# Side-chain changes in a minibinder against an actinomycete peptidase-domain protein

The target is a peptidase S24/S26A/S26B/S26C domain-containing protein from an Actinomycetes bacterium, or possibly one domain of it.

Target sequence: MTALTTIQIIGPSMEPCLRNNDVWVAKPGKVAHPGQIIVFREPGRPELLSVKRIDRATTDGWWVVADNPVGAIDSEQFGAVPFDAVVARLLFRIRPLFRRS

Starting binder: MSEEEEEAIEELLEMIKDDDDDIKEVLKEFIKHILKEYPPLPPDIREAIALYRKVKDKKEAKRLLAKLLYLFSKNGYYFETVKAQ

The predicted pose of the binder on its target:
């Protein structure tokens, strides 16, 4: 049985989709596909949990990109995310439930 | 029920489309976790859960799930939250 996880988003790298302090519900596990947003242990800094969008699969893992490229740290900097490094994928935002227009 | 509450439920309904069985499964586990970790619950939440357990219509079940998510979010109910950057 898979435990439910909520993720607090830190920082601006996934704006406008994810904003700082947003809380999202995530499905734990290593199953993911291009276009989805994953939580993963950052290559080279495995104590750090990062959140990025899957751009494509590579032979070495997922190539991930920030939705907000300004100053972002993504696969351009740390390379492909090994498939085993994936912790969860985001499903939906639960806090805030909706935003000002 | 206010217009703000109705709009929030409608937005949640769109997030849990019929073809997103993973989201439905995750929502059911979320409800089970909240029931385990936060008793006793407010009467409106308990009533909604009781209705959800009895409903047979798929469309009504989905709306009740959305209402439960709204009520949980409004009351600050959640799992252990992990930070990611």
């Amino acid at each position: 049985m898979t435990a439910l996880t909520t993720i607090q988003i830190i920082g601006p790298s996934m704006e406008p989709c994810l904003r700082n302090n947003d809380v999202w519900v995530a499905k734990p596990g290593k199953v993911a596909h291009p276009g989805q947003i994953i939580v993963f242990r950052e290559p080279g800094r495995p104590e750090l949990l990062s959140v990025k969008r899957i751009d494509r699969a590579t032979t070495d893992g997922w190539w991930v990109v920030a939705d907000n490229p300004v100053g972002a740290i993504d696969s351009e900097q740390f390379g492909a995310v090994p498939f085993d490094a994936v912790v969860a994928r985001l499903l939906f935002r639960i806090r805030p439930l909706f935003r000002r227009s | 029920m206010s217009e703000e509450e109705e709009e929030a439920i409608e937005e949640l309904l769109e997030m849990i489309k019929d073809d997103d069985d993973d989201i439905k499964e995750v929502l059911k586990e979320f409800i089970k976790h909240i029931l385990k970790e936060y008793p006793p619950l407010p009467p409106d939440i308990r009533e909604a859960i009781a209705l959800y357990r009895k409903v047979k219509d798929k469309k009504e079940a989905k709306r009740l799930l959305a209402k439960l998510l709204y009520l949980f979010s409004k009351n600050g109910y959640y799992f252990e939250t992990v930070k990611a950057q």

All structures here are modeled, so every effect on binding is a prediction rather than a measurement.

## 1. Glu4→Ile, Asp22→Asn, Glu29→Asp

These binder substitutions leave predicted affinity about the same, and the starting design remains the parent. Position 4 makes no steady contact either way. Neutral Asn22 gives up the salt bridges to target Lys27 and Arg89, while helical position 29 moves from target Met1 to Ala3 and Leu4. Either those bridges matter little or something offsets their loss.

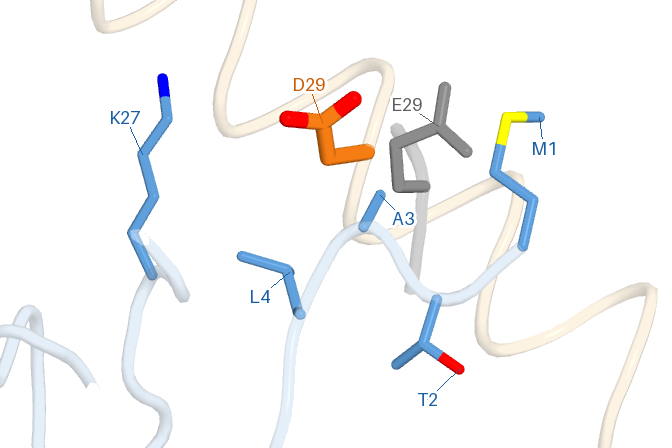
Glu29→Asp near target Met1, Ala3 and Leu4, with the old side chain gray, the new one orange and target residues blue. Only one of the repeated predictions is pictured each time, with dashes for its possible hydrogen bonds; a bond that most other predictions lack is treated as absent in the text.

## 2. His33→Met

With His33→Met, predicted affinity is much higher, and this mutant becomes the parent. His33, in the binder's second helix, has no lasting target contact, whereas methionine rests against target Leu4 and Thr6. Its flexible, nonpolar chain probably covers surface that the rigid, polar ring leaves unused.

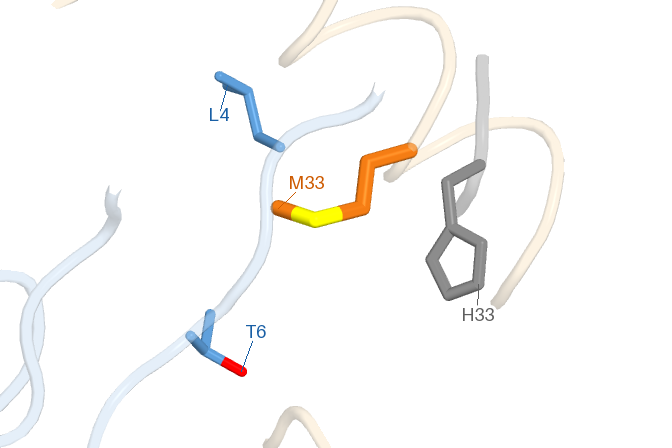
His33→Met with target Leu4 and Thr6.

## 3. Val82→Ser

Val82→Ser underperforms the parent in silico and is dropped. Position 82 lies in the binder's terminal strand, and both residues make backbone hydrogen bonds with target Thr6 and Gln8. Since that pairing survives, the cost may lie in serine's weaker strand preference and smaller nonpolar surface.

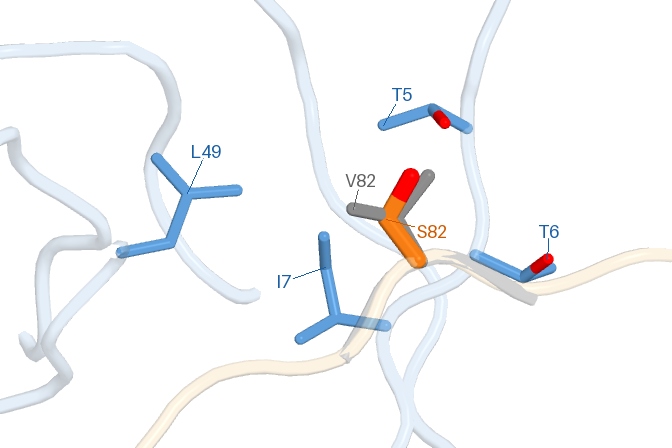
Val82→Ser beside target Thr5, Thr6, Ile7 and Leu49.

## 4. Glu11→Tyr, Glu29→Met, Lys32→Tyr

This mutant is predicted to bind more tightly and replaces the parent. In the first helix, Tyr11 keeps glutamate's contact with target Phe98 and adds hydrogen bonds to target Arg93 and the Arg99 backbone. Met29 extends from target Leu4 to Thr2 and Lys27, and Tyr32 reaches target Ala3 where lysine had no steady partner. Each adds contact, but their contributions cannot be separated here.

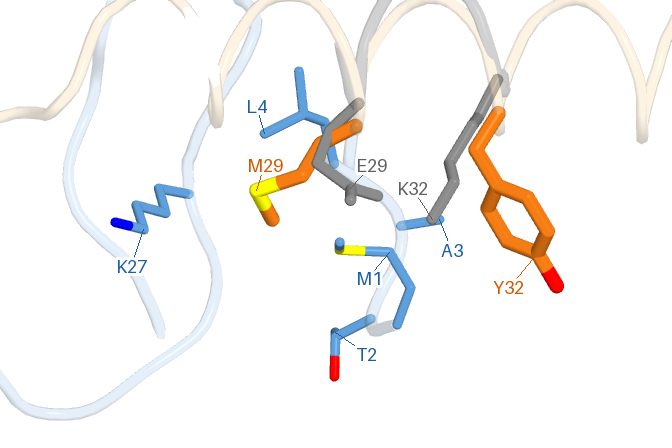
Glu29→Met and Lys32→Tyr near target Thr2, Ala3, Leu4 and Lys27.

## 5. Tyr77→Gly, Glu80→Pro

The predicted effect of this pair is positive, and both are carried forward. They sit in the loop before the binder's strand. Gly77 loses tyrosine's backbone hydrogen bond to target Arg95, while Pro80 retains the one to target Thr6. These contacts do not explain the gain; perhaps flexible glycine and rigid proline together help the loop position the strand.

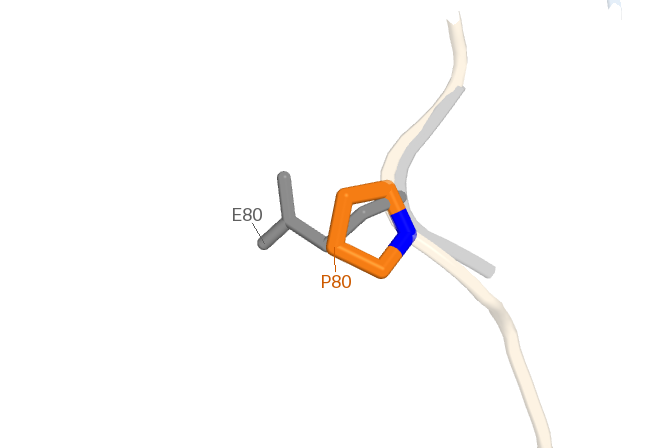
Glu80→Pro, with no target residue near enough to draw.

## 6. Asp21→Ser, Met29→Arg, Phe72→Met

Predicted affinity is essentially unchanged, so the parent stays. Ser21 loses the salt bridge to target Arg89, Arg29 trades target Leu4 and Lys27 for Met1, and Met72 only grazes the target where phenylalanine lay against its Ile94. The binder also shifts, bringing its Leu12 and Met15 against target Phe92, which may compensate.

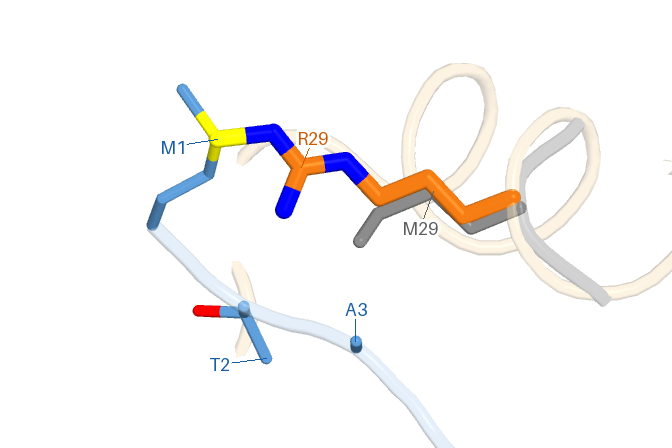
Met29→Arg near target Met1, Thr2 and Ala3, with the old binder overlaid on the new pose.

## 7. Ser73→Leu

By the model, Ser73→Leu is far less likely to bind, and it is discarded. Both residues touch target Leu97 from the fourth helix. Nearby, binder Leu12 loses target Phe98, and Tyr11 loses its hydrogen bond to the target's Arg99 backbone. The larger side chain plausibly crowds this region, even though its neighbor is hydrophobic.

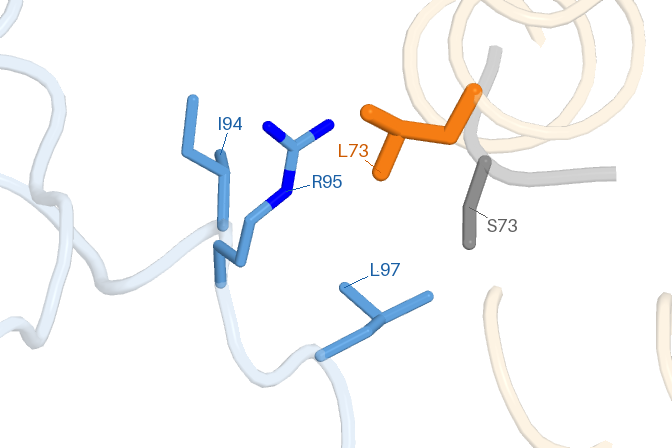
Ser73→Leu with target Ile94, Arg95 and Leu97.

## 8. Lys83→Arg

Lys83→Arg makes little difference in silico, and lysine stays. Both side chains lie across target Gln8 and Ile10 from the binder's strand. Each has a long aliphatic stem and a positive tip, which likely makes them interchangeable here.

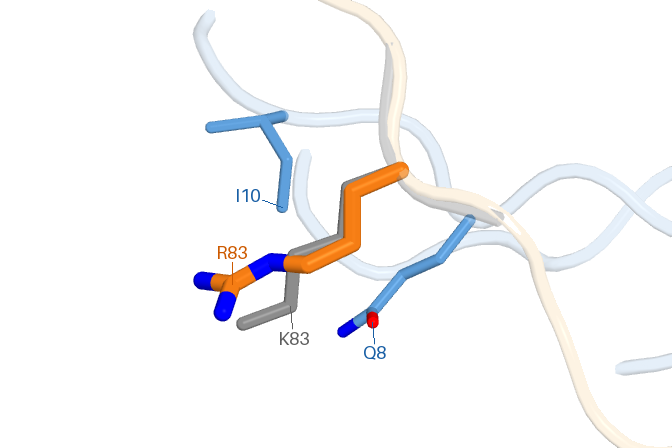
Lys83→Arg with target Gln8 and Ile10.

## 9. Asp21→Glu, Leu65→Phe, Ala84→Val

Predicted affinity is much lower for this mutant, which is set aside. Glu21 keeps the salt bridge to target Arg89, but Phe65 loses leucine's contact with target Phe92. Val84 adds target Ile7, Ile9 and Val39 to alanine's neighbors, Leu49 and Val51, yet binder Gln85 loses its backbone pairing with Val51. Valine may overfill the site, although the other substitutions could also be responsible.

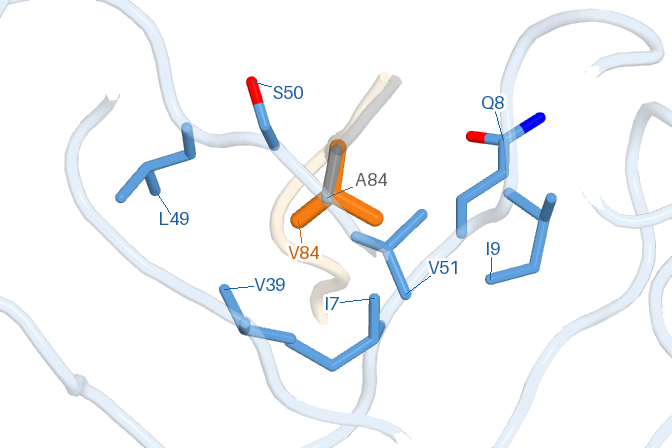
Ala84→Val among target Ile7, Ile9, Val39, Leu49 and Val51.

## 10. Phe79→Ala

Phe79→Ala is predicted to bind more weakly, so phenylalanine is retained. From the binder's loop, its ring contacts target Thr6 and Ile94, whereas alanine just brushes Thr6. Removing the ring probably leaves a gap between these separate stretches of the target.

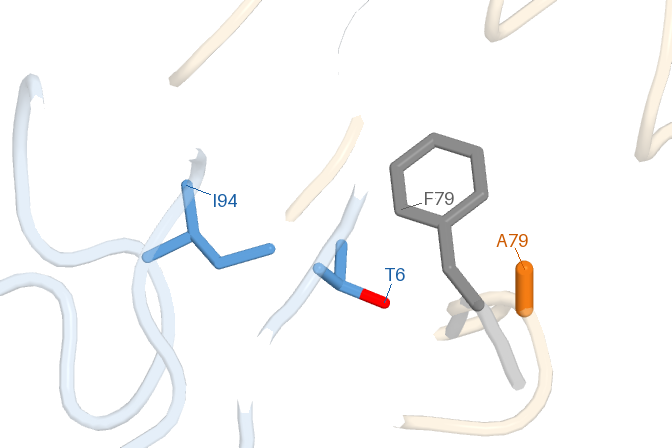
Phe79→Ala with target Thr6 and Ile94.

## 11. Tyr11→Glu, Met33→His, Lys83→Ile

The predicted effect is strongly negative, and the parent stands. Glu11 still touches target Phe98 but lacks tyrosine's hydrogen bonds. His33 gives up methionine's contacts with target Leu4, Thr6 and Val25, and Ile83 keeps target Ile10 but loses Gln8. Given mutant 2, the return to histidine likely accounts for part of the drop.

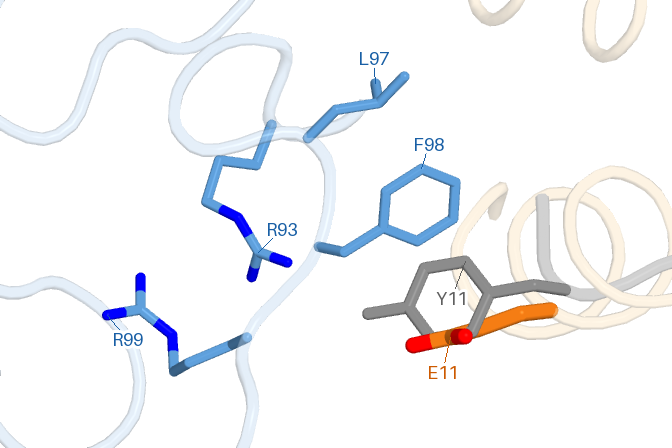
Tyr11→Glu near target Arg93, Phe98 and Arg99.

## 12. Ala84→Arg

Ala84→Arg underperforms by a wide margin in silico and is not kept. Alanine tucks against target Leu49 and Val51 while its backbone pairs with target Gln8 and Ile10. Arginine holds none of these contacts. A long, charged side chain apparently cannot fit this small hydrophobic site without displacing the strand.

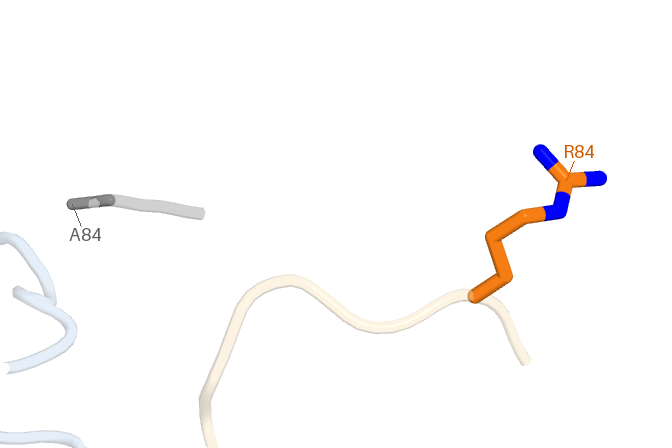
Ala84→Arg, with the old binder overlaid on the new pose and no target residue near enough to draw.

## 13. Tyr11→Phe

With Tyr11→Phe, predicted affinity is lower, so tyrosine stays. The ring still meets target Phe98, but the hydrogen bonds to target Arg93 and the Arg99 backbone disappear. Only the hydroxyl has been removed, which suggests that this polar group contributes beyond the ring's packing.

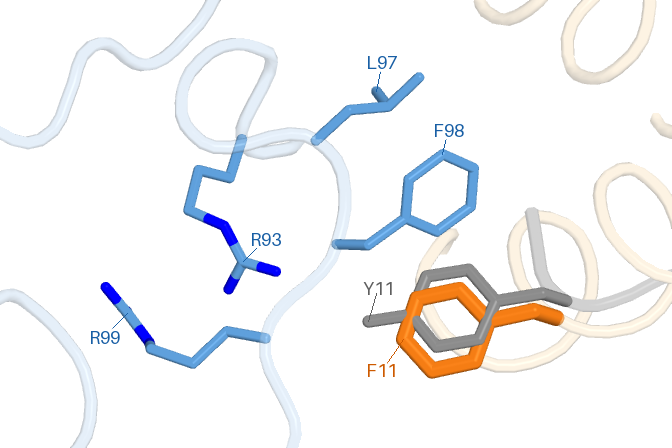
Tyr11→Phe near target Arg93, Phe98 and Arg99.

## 14. Val26→Leu, Leu69→Thr, Val82→Tyr

This mutant outperforms the parent in silico and takes its place. Leu26 maintains contact with target Leu91, and Thr69 keeps target Phe92 but releases Ile94. Tyr82 preserves the backbone pairing and adds side-chain contact with target Thr5, Ile7 and Leu49. A benefit from nonpolar surface here would fit the serine result, though tyrosine is not tested alone.

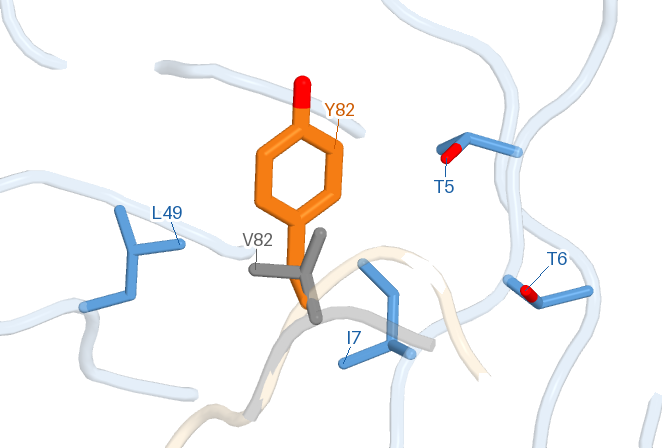
Val82→Tyr with target Thr5, Thr6, Ile7 and Leu49.

## 15. Tyr32→Arg, Pro80→Leu

The model finds this mutant less likely to bind, and neither substitution is kept. Arg32 stays against target Ala3 and exchanges Met1 for Thr2. Pro80 touches target Gln8 and Val23 in this parent, but leucine makes no stable contact, and binder Thr81 loses its backbone bonds to target Thr6. Proline may help shape the entry into the strand.

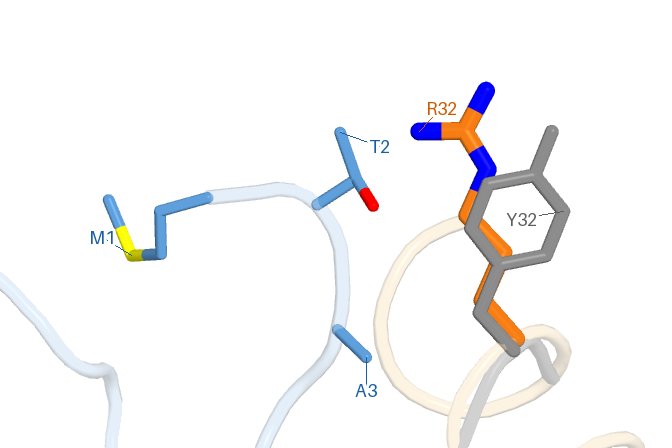
Tyr32→Arg near target Met1, Thr2 and Ala3.

## 16. Leu26→Tyr, Met29→Phe

This pair is predicted to bind much more weakly and is dropped. Tyr26 reaches beyond target Leu91 to Thr2, Leu4 and Lys27, hydrogen bonding with the lysine. Phe29 touches only target Leu4, losing methionine's wider contacts and backbone pairing, and binder Asp21 loses its salt bridges. Neighboring rings may compete for space that leucine and methionine share comfortably.

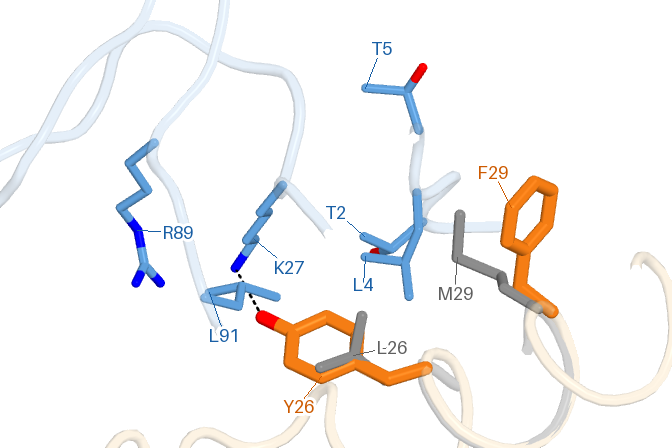
Leu26→Tyr and Met29→Phe near target Thr2, Leu4, Lys27 and Leu91, with the old binder overlaid on the new pose.

## 17. Ala8→Gly, Asp19→Val, Ile34→Leu

Predicted affinity is lower with these substitutions, and the parent is retained. Ala8 rests against target Phe98, which glycine scarcely reaches. Val19 makes only glancing contact with target Leu91, position 34 has no steady partner either way, and binder Asp20 loses its hydrogen bond to target Gln36. Glycine may also loosen the first helix, but the cause is not isolated.

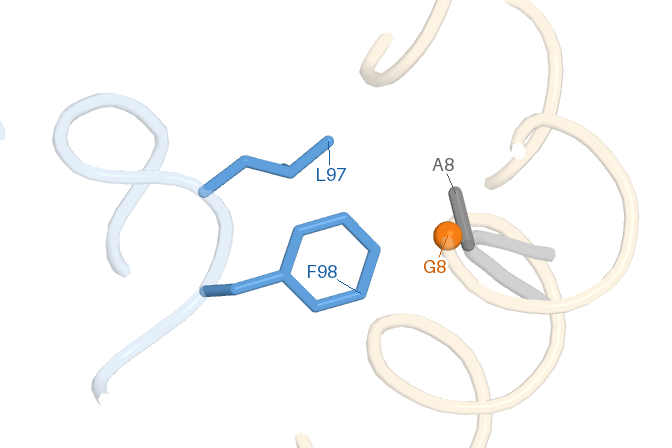
Ala8→Gly with target Leu97 and Phe98.

## What this target wants from a binder

Mutant 14 is the best design overall, with much higher predicted affinity than the start and a confidently modeled interface.

Final binder: MSEEEEEAIEYLLEMIKDDDDDIKELLKMFIYMILKEYPPLPPDIREAIALYRKVKDKKEAKRLLAKLTYLFSKNGGYFPTYKAQ

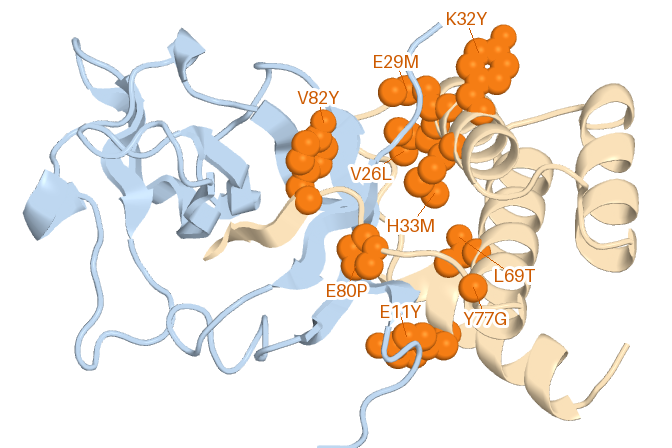
The final complex, with the target pale blue, the binder pale orange and side chains that differ from the start as orange spheres.

The predictions favor a terminal binder strand whose backbone pairs with target Thr6, Gln8, Ile10, Leu49 and Val51. Along it, they favor small Ala84, lysine or arginine at 83, and probably a large ring at 82. The preceding loop benefits from Phe79 and from Gly77 and Pro80 as a pair.

On the binder's helices, the clearest preference is flexible, nonpolar Met33 against the target's N-terminal strand. Leu26, Met29 and Tyr32 contact the surface nearby, though each is supported only in combination. At the target's other end, the model favors Tyr11, with its ring on target Phe98 and a hydrogen bond to target Arg93. It also favors small Ser73, which in the final complex hydrogen bonds to the target's Ile94 backbone.

The predictions argue against bulk at binder positions 73 and 84, paired aromatic rings at 26 and 29, serine at 82, and removing the Phe79 ring or Tyr11 hydroxyl. Salt bridges to target Lys27 and Arg89 appear less decisive than side chains that fit without disturbing the strand pairing.